# Editing an antibody against the cation-independent mannose-6-phosphate receptor

The surface this antibody Fv covers is mostly loops, with a few strand residues and a little helix. It belongs to a domain of the bovine cation-independent mannose-6-phosphate receptor (UniProt P08169). All structures and outcomes here are computed, and none comes from an assay.

Target: LLCGVSDGKQRFDLSALARHSELEQNWEAVDGSQREAEKKHFFINICHRVLQTGQARGCPEDAAVCAVDKNGSKNLGRFISSPTREKGNIQLSYSDGDECGGGQKIITNITLMCKPGDLESAPVLTTSRADGCFYEFEWRTAAACVL

Starting design: VH: QVQLVQSGAEVKKPGASVKVSCKAFGYTFTDYYLHWVRQAPGQGLEWVGWINPNSGGTYYAQKFQGRVTMTRDTSISTAYMELSRLRSDDTAVYYCAREPWYSRGFFDYWGQGTMVTVSS VL: DIQMTQSPSSVSASVGDRVTIACRASQSIRSYLNWYQQRPGKAPQLLIYAASSLQSGVPSRFSGSGSGTDFTLTINSLQPEDFATYYCQQSYRIPYTFGGGTKLEIK

Predicted structure:
């Protein structure tokens, strides 16, 4: 597996977003406007499983994206595919998450968009499908810029 | 009014088991992790583990793995901690403490504590 | 495991004094640091969570500060009910660990 992509002319490397050690933290997103006790929190790593620290302490060991709410934690997908180029952006697709009904497993897509000079931004949840089987995040970051 | 009420003191011999209960009042039992923390006489606090009462999922500190079992009965809002193969250094007050599932791991309410004495 | 070191282990002070208690983590815990008060014979009670957030019902004379590895609890204008043992606790990584405690005694 690669933590980057090349189209023959341009090269992209997402490794700056990866969190490997207990001294770092997962990236985070929150599912908007709900009451505190009902909020769903997302913990995200790039090209690596989530770190089981802080509020992600109960996440499944092999999750690359983890959702936490009052019911516990769920694996929203594993890092088992390399990033791809999608219409000028980089897409990272995490698959083989927890079961979500009908024999399906949860998939999460992250679209990374170049934003020069900003490595401190955060992913934003843009889709949470009603059947619980599919999630999308968008993320503007310098890490998505061409090398 | 939030309250956690624990079972009474226990005196046990080495090698026995003890099961401590923690009954919750005044809140939705399944919205909060329940932790167990112990304190040996004159000493500091030591985390034992947690149970998520909603799912029944548990996590135990490595030191207690294989000797501790945490369970709950949601119909009576009660959590249990059972510690087996007791040793004299298990003598401690055992507290249950709740933590909002969404929190940064703080224990906002504690039970009164249960003294477990292990002596021959 | 993350070790939490408190200092001092005890302090004597008078009503009205300002007291500070230090807590150091063996590695960065960001702001995942909580403070508890334990009166003799009682369970601990939460004072401060997330390094600096005051728990509901806790008097404003208590405050917390720090991030990373170095944290302090401050009590401004000490009151008679504040004589107790104080513990810090990290919740960044399991197993959760506590400092050794600081006993605050009346002078």
């Amino acid at each position: 597996l690669l933590c980057g992509v090349s189209d023959g002319k341009q090269r992209f490397d997402l490794s700056a977003l990866a969190r490997h050690s207990e001294l770092e933290q997962n990236w985070e997103a929150v599912d908007g406007s709900q009451r505190e006790a009902e909020k769903k929190h997302f913990f995200i790593n790039i090209c690596h499983r989530v770190l089981q620290t802080g509020q992600a302490r109960g996440c499944p060991e092999d999750a690359a994206v983890c959702a936490v709410d009052k019911n516990g934690s769920k694996n929203l997908g594993r890092f088992i595919s390399s990033p791809t180029r999608e219409k000028g952006n980089i897409q990272l697709s995490y698959s083989d998450g927890d079961e979500c009904g009908g024999g399906q497993k949860i998939i999460t897509n992250i679209t990374l968009m170049c934003k020069p000079g900003d490595l401190e931004s955060a992913p934003v949840l843009t889709t949470s499908r009603a059947d619980g089987c599919f999630y999308e995040f968008e993320w503007r970051t310098a890490a998505a810029c061409v090398l | 009014q939030v309250q956690l009420v624990q079972s009474g003191a226990e005196v046990k011999k080495p090698g026995a088991s003890v099961k401590v209960s923690c009954k919750a009042f005044g809140y939705t039992f399944t919205d909060y992790y329940l932790h167990w923390v112990r304190q040996a006489p004159g000493q500091g606090l030591e985390w034992v583990g947690w149970i998520n009462p909603n799912s029944g999922g548990t996590y135990y500190a490595q030191k207690f793995q294989g000797r501790v079992t945490m369970t709950r009965d949601t119909s009576i809002s009660t959590a249990y901690m059972e510690l087996s193969r007791l040793r004299s250094d298990d003598t401690a007050v055992y507290y249950c403490a709740r933590e909002p599932w969404y929190s940064r791991g703080f224990f906002d309410y504690w039970g009164q504590g249960t003294m477990v004495t292990v002596s021959s | 495991d993350i070790q939490m070191t408190q200092s001092p282990s005890s302090v004597s002070a008078s009503v009205g004094d300002r007291v500070t208690i230090a807590c150091r983590a063996s590695q960065s815990i960001r702001s995942y640091l909580n403070w508890y008060q334990q009166r003799p014979g009682k369970a601990p009670q939460l004072l401060i969570y997330a390094a600096s957030s005051l728990q509901s019902g806790v008097p404003s004379r208590f405050s917390g500060s720090g991030s990373g590895t170095d944290f302090t609890l401050t009590i401004n204008s000490l009151q008679p009910e504040d004589f107790a043992t104080y513990y810090c606790q990290q919740s960044y990584r399991i197993p959760y660990t506590f400092g050794g405690g600081t006993k605050l005694e009346i002078k």

Binder residues are marked VH or VL and numbered sequentially along each chain; unmarked residues are the target's. Each mutant is made from, and compared with, the current lead. Initially that is the starting design, which has no reliable placement on the target.

## Mutant 1

What does VH W50A do, removing a CDR-H2 ring whose contacts cannot yet be assigned?

Prediction: The mutant is an equally poor predicted binder and is dropped. Its placement stays uncertain, leaving no contacts to interpret.

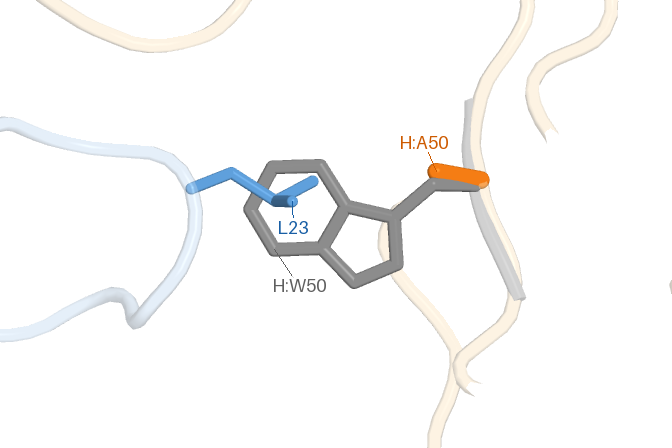
VH W50A near L23, with the old binder laid onto the new pose (old side chain gray, new orange, target blue). In every panel, a dashed line is a polar contact in that particular model; only those that persist from model to model count as bonds in the text.

## Mutant 2

What follows from VH R104Y in CDR-H3 and VL S31R in CDR-L1, again without known starting contacts?

Prediction: Predicted affinity rises sharply, and both edits enter the current lead. The Fv now has a defined pose, with VH Y104 grazing Q55 and R57 and VL R31 making no lasting contact. Removing a positive charge near R57 may relieve repulsion, though neither edit is tested alone.

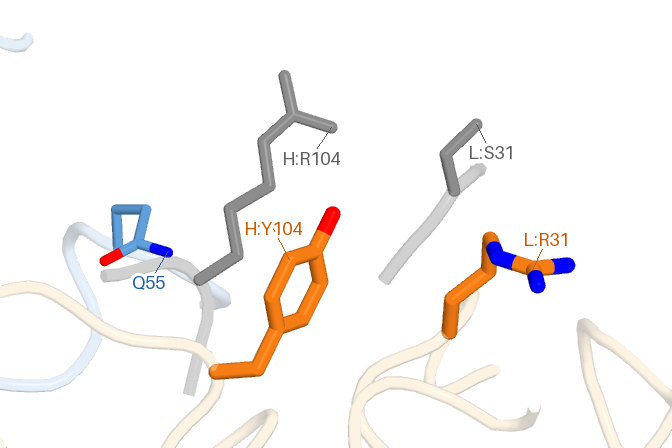
VH R104Y and VL S31R, shown with Q55.

## Mutant 3

VL Y92 in CDR-L3 rests on T53 and G54, shares a backbone hydrogen bond with G54, and bonds to the E22 backbone. How does VL Y92W fare?

Prediction: Computed binding hardly changes, so the current lead stays. Tryptophan keeps the T53 and G54 contacts but loses the E22 bond. New bonds from VL R30 to the L23 and E24 backbones may compensate.

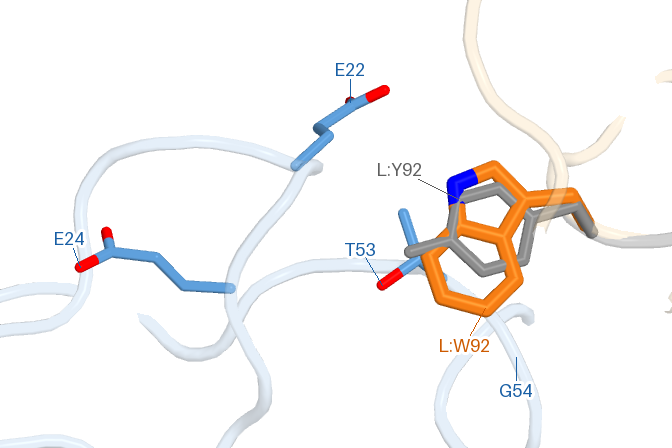
VL Y92W with E22, E24, T53 and G54.

## Mutant 4

VH Y59R, VH F106L and VL R31S all replace residues without persistent target contacts. What happens?

Prediction: The calculation has no clear preference, and the edits are dropped. VH R59 brushes Q52 and R57 through C59, while VH D31 loses its salt bridge to K70. Since reverting VL R31 is tolerated here, VH Y104 probably drives the gain in mutant 2.

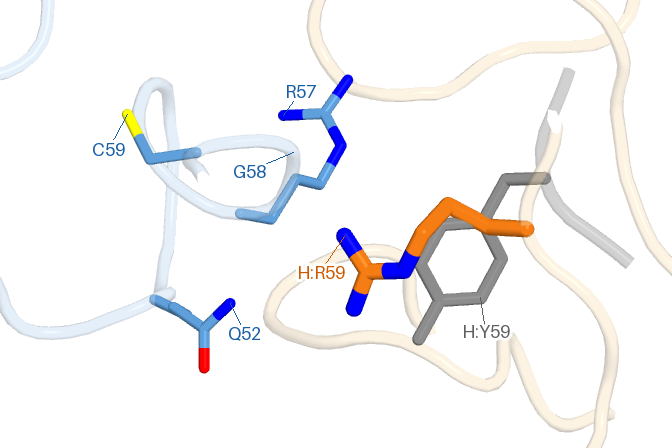
VH Y59R with Q52, R57, G58 and C59.

## Mutant 5

VH D31 pairs with K70, VL R30 lies against Q25, and the VL S91 backbone bonds to R57. What do VH D31E, VL R30Y and VL S91M do?

Prediction: They are predicted to weaken binding greatly and are discarded. The Fv loses its reliable pose. Methionine might crowd the region around R57, but any of these edits could be responsible.

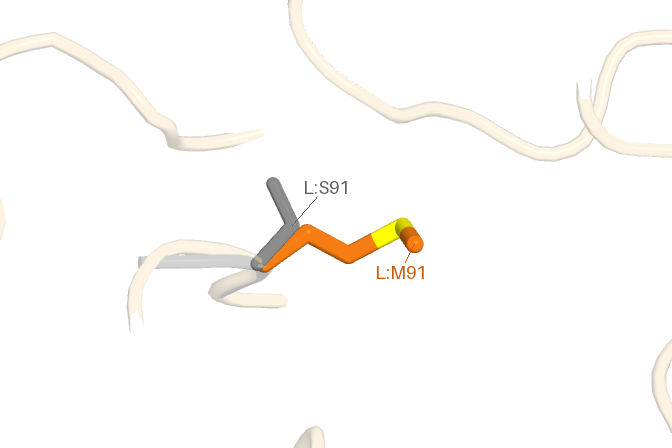
VL S91M, with the old binder laid onto the new pose and no target residue close enough to draw.

## Mutant 6

VL S28 in CDR-L1 only skims L23. What is the effect of VL S28Y?

Prediction: Modelled affinity stays about level, and the current lead stands. Tyrosine lies against E22 and L23, and its backbone bonds to E22. Lost hydrogen bonds, from VL Q27 to E22 and VL Y32 to Q55, may offset this.

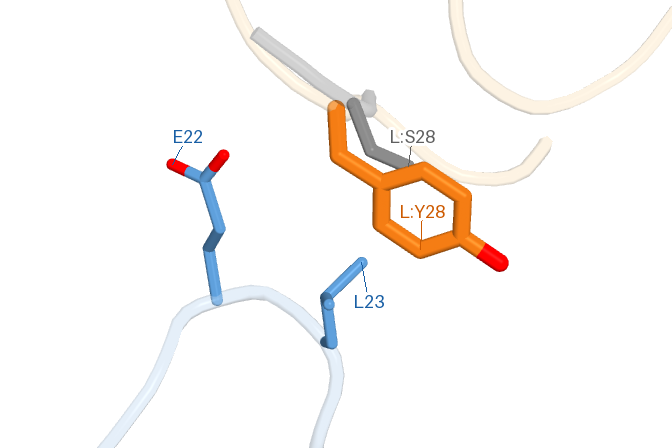
VL S28Y with E22 and L23.

## Mutant 7

VL R93 contacts T53 and forms a salt bridge with E22, beside VL Y92 on T53 and G54. How do VL Y92W and VL R93K fare together?

Prediction: This is a better predicted binder and becomes the current lead. Lysine preserves arginine's contacts, and tryptophan again gives up the E22 bond, so contacts do not explain the gain. VL Y92W alone is neutral, which points to lysine or the combination.

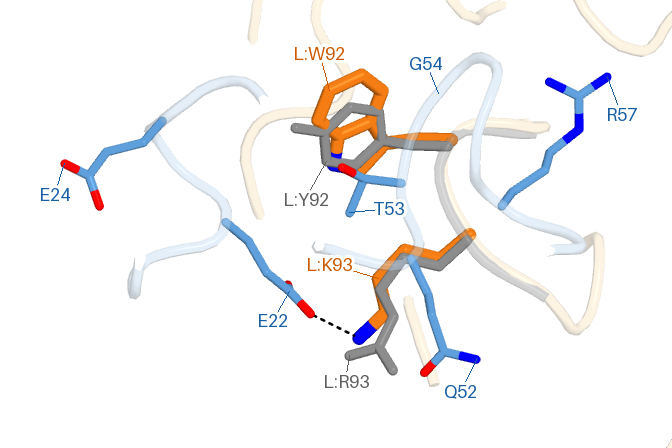
VL Y92W and VL R93K with E22, E24, Q52, T53, G54 and R57.

## Mutant 8

With VL S28 just reaching L23 and VL W92 covering T53 and G54, what do VL S28Y and VL W92Y change?

Prediction: Expected binding is much the same, and neither edit is kept. VL Y28 meets L23 and VL Y92 regains its E22 bond, perhaps balanced by VL Q27 losing its own.

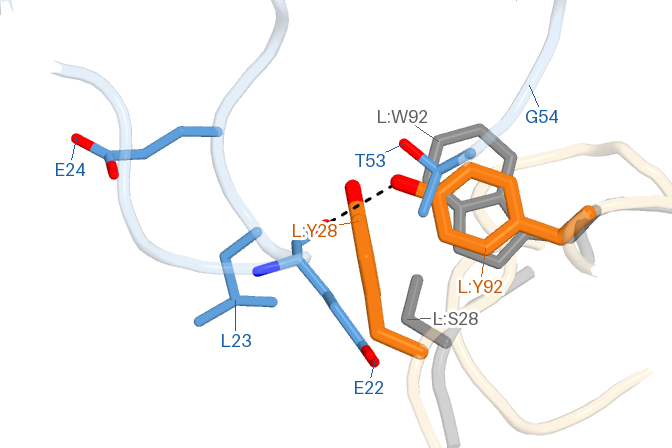
VL W92Y and VL S28Y with E22, L23, E24, T53 and G54.

## Mutant 9

What if VL S28Y near L23 and VL W92Y over T53 and G54 are joined by VH Y59R, at a CDR-H2 position lacking stable contact?

Prediction: The trio is neither favored nor disfavored by the calculation and is set aside. VH R59 bonds to the G58 and C59 backbones, but losses elsewhere, including VH Y102 against F43, may cancel the benefit.

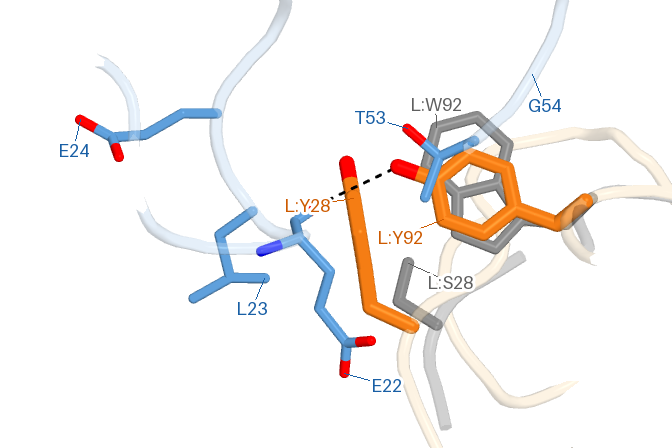
VL W92Y and VL S28Y, shown with E22, L23, E24, T53 and G54.

## Mutant 10

VL A50 in CDR-L2 has no regular target partner, while VL W92 sits on T53 and G54. What comes of VL A50K with VL W92Y?

Prediction: The pair is strongly disfavored by the calculation and is dropped. VL K50 finds no partner, and although VL Y92 adds hydrogen bonds, CDR-H2 loses packing against G58 and N71. Mutants 8 and 9 tolerate the tyrosine, making lysine the likelier cause, perhaps by shifting the Fv.

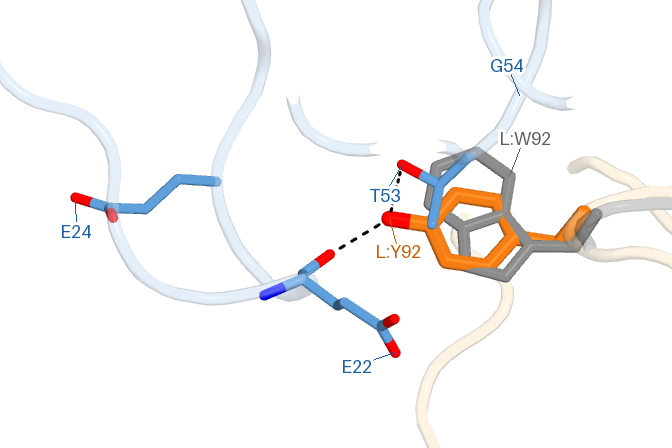
VL W92Y with E22, E24, T53 and G54.

## Mutant 11

VH S55 bonds to the N71 backbone, VL S28 grazes L23, and VH Y59 and VH Y109 lack lasting contacts. How do VH S55K, VH Y59R, VH Y109S and VL S28Y fare?

Prediction: Computed affinity barely moves, leaving the current lead in place. VH R59 bonds to the G58 backbone and VL Y28 meets L23, while VH K55 trades a hydrogen bond for packing on N71. Gains and losses may balance.

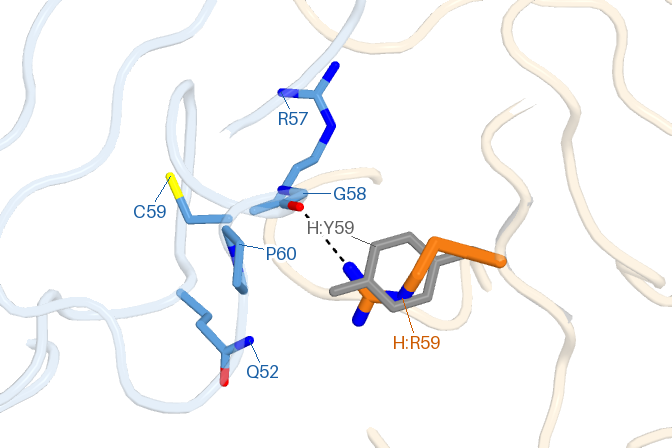
VH Y59R with Q52, R57, G58, C59 and P60.

## Mutant 12

What about VH Y59R, VL R24Q, VL S28Y and VL R31N, where the only notable old contact is serine's light touch on L23?

Prediction: The set is predicted to strengthen binding and joins the current lead. VH R59 bonds to the G58 and C59 backbones, and VL Y28 rests on L23. Those edits bring no gain in mutants 9 and 11, so context seems to matter. Less positive charge in CDR-L1 may help, although VL Q24 and VL N31 make no stable contact.

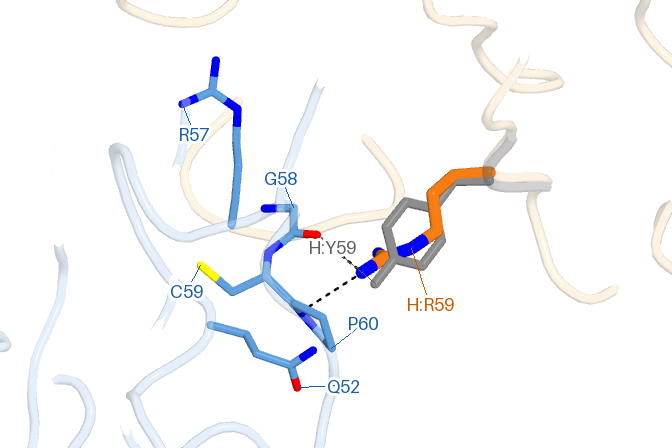
VH Y59R, shown with Q52, R57, G58, C59 and P60.

## Mutant 13

VL W92Q replaces the ring over T53 and G54 with an amide. What results?

Prediction: The mutant is a comparable predicted binder, and tryptophan stays. Glutamine retains the T53 contact and the backbone bond to G54, and adds another bond to G54. That may help offset the lost salt bridge between VL K93 and E22.

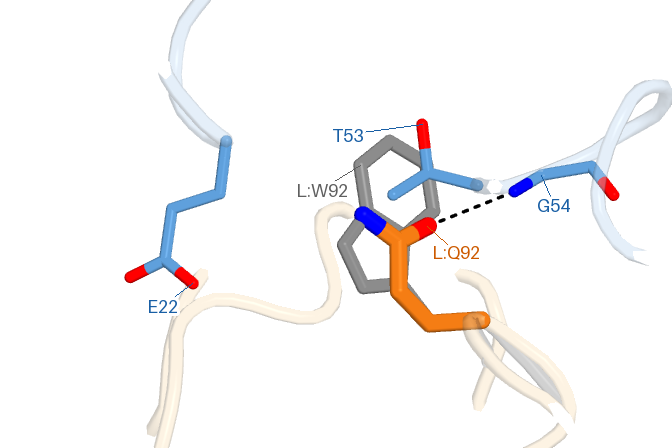
VL W92Q with E22, T53 and G54.

## Mutant 14

VH N54 bonds to the K70 backbone and touches N71, VH W101 lies against H41, V68, D69 and K70, and VL W92 covers T53 and G54. What do VH N54Q, VH W101I and VL W92T do?

Prediction: Predicted affinity falls steeply, and the edits are discarded. VH I101 reaches only K70, VH Q54 loses the hydrogen bond, and VL T92 bonds to G54 without packing. Losing the broad CDR-H3 ring is a plausible cause, though it is not isolated.

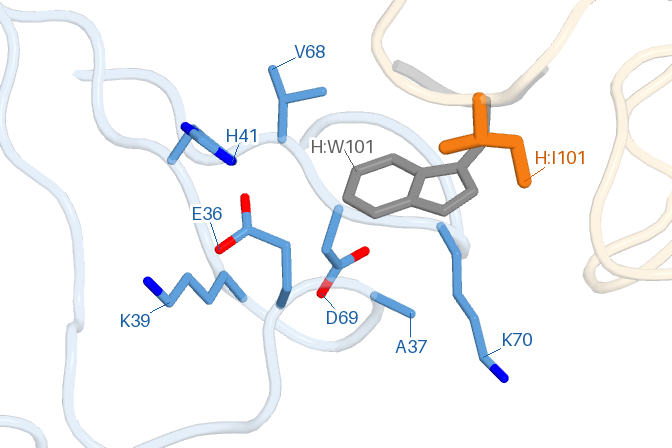
VH W101I with E36, A37, K39, H41, V68, D69 and K70.

## What this target wants

The best design is mutant 12, a far better predicted binder than the start, with a confidently modelled interface. Relative to the start, it carries VH Y59R, VH R104Y, VL R24Q, VL S28Y, VL S31N, VL Y92W and VL R93K.

Final design: VH: QVQLVQSGAEVKKPGASVKVSCKAFGYTFTDYYLHWVRQAPGQGLEWVGWINPNSGGTRYAQKFQGRVTMTRDTSISTAYMELSRLRSDDTAVYYCAREPWYSYGFFDYWGQGTMVTVSS VL: DIQMTQSPSSVSASVGDRVTIACQASQYIRNYLNWYQQRPGKAPQLLIYAASSLQSGVPSRFSGSGSGTDFTLTINSLQPEDFATYYCQQSWKIPYTFGGGTKLEIK

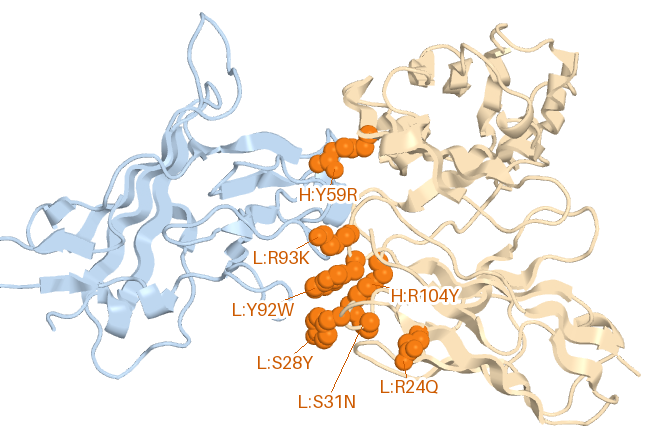
The final complex, with the target pale blue, the binder pale orange and changed side chains as orange spheres.

The predictions favor a binder that surrounds R57 with the acidic VH E99, the side chains of VL I94 and VL Y96, and the backbones of VL S91 and VH S103. Nearby, tyrosine appears preferable to arginine at VH 104. The aromatic VH W101 and VH Y102 cover the strand patch around H41 and V68. Short polar residues (VH D31, VH N52, VH N54 and VH S55) hold K70 and N71.

In combination, the calculation favors arginine at VH 59 for the G58 and C59 backbones, tyrosine at VL 28 for L23, lysine at VL 93 for E22, and neutral residues at VL 24 and VL 31. VL 92 accepts tryptophan, tyrosine or glutamine, each keeping the backbone bond to G54.

The predictions caution against lysine at VL 50, a smaller side chain at VH 101, and larger ones at VH 31, VH 54, VL 30 or VL 91, though each warning rests on edits made together.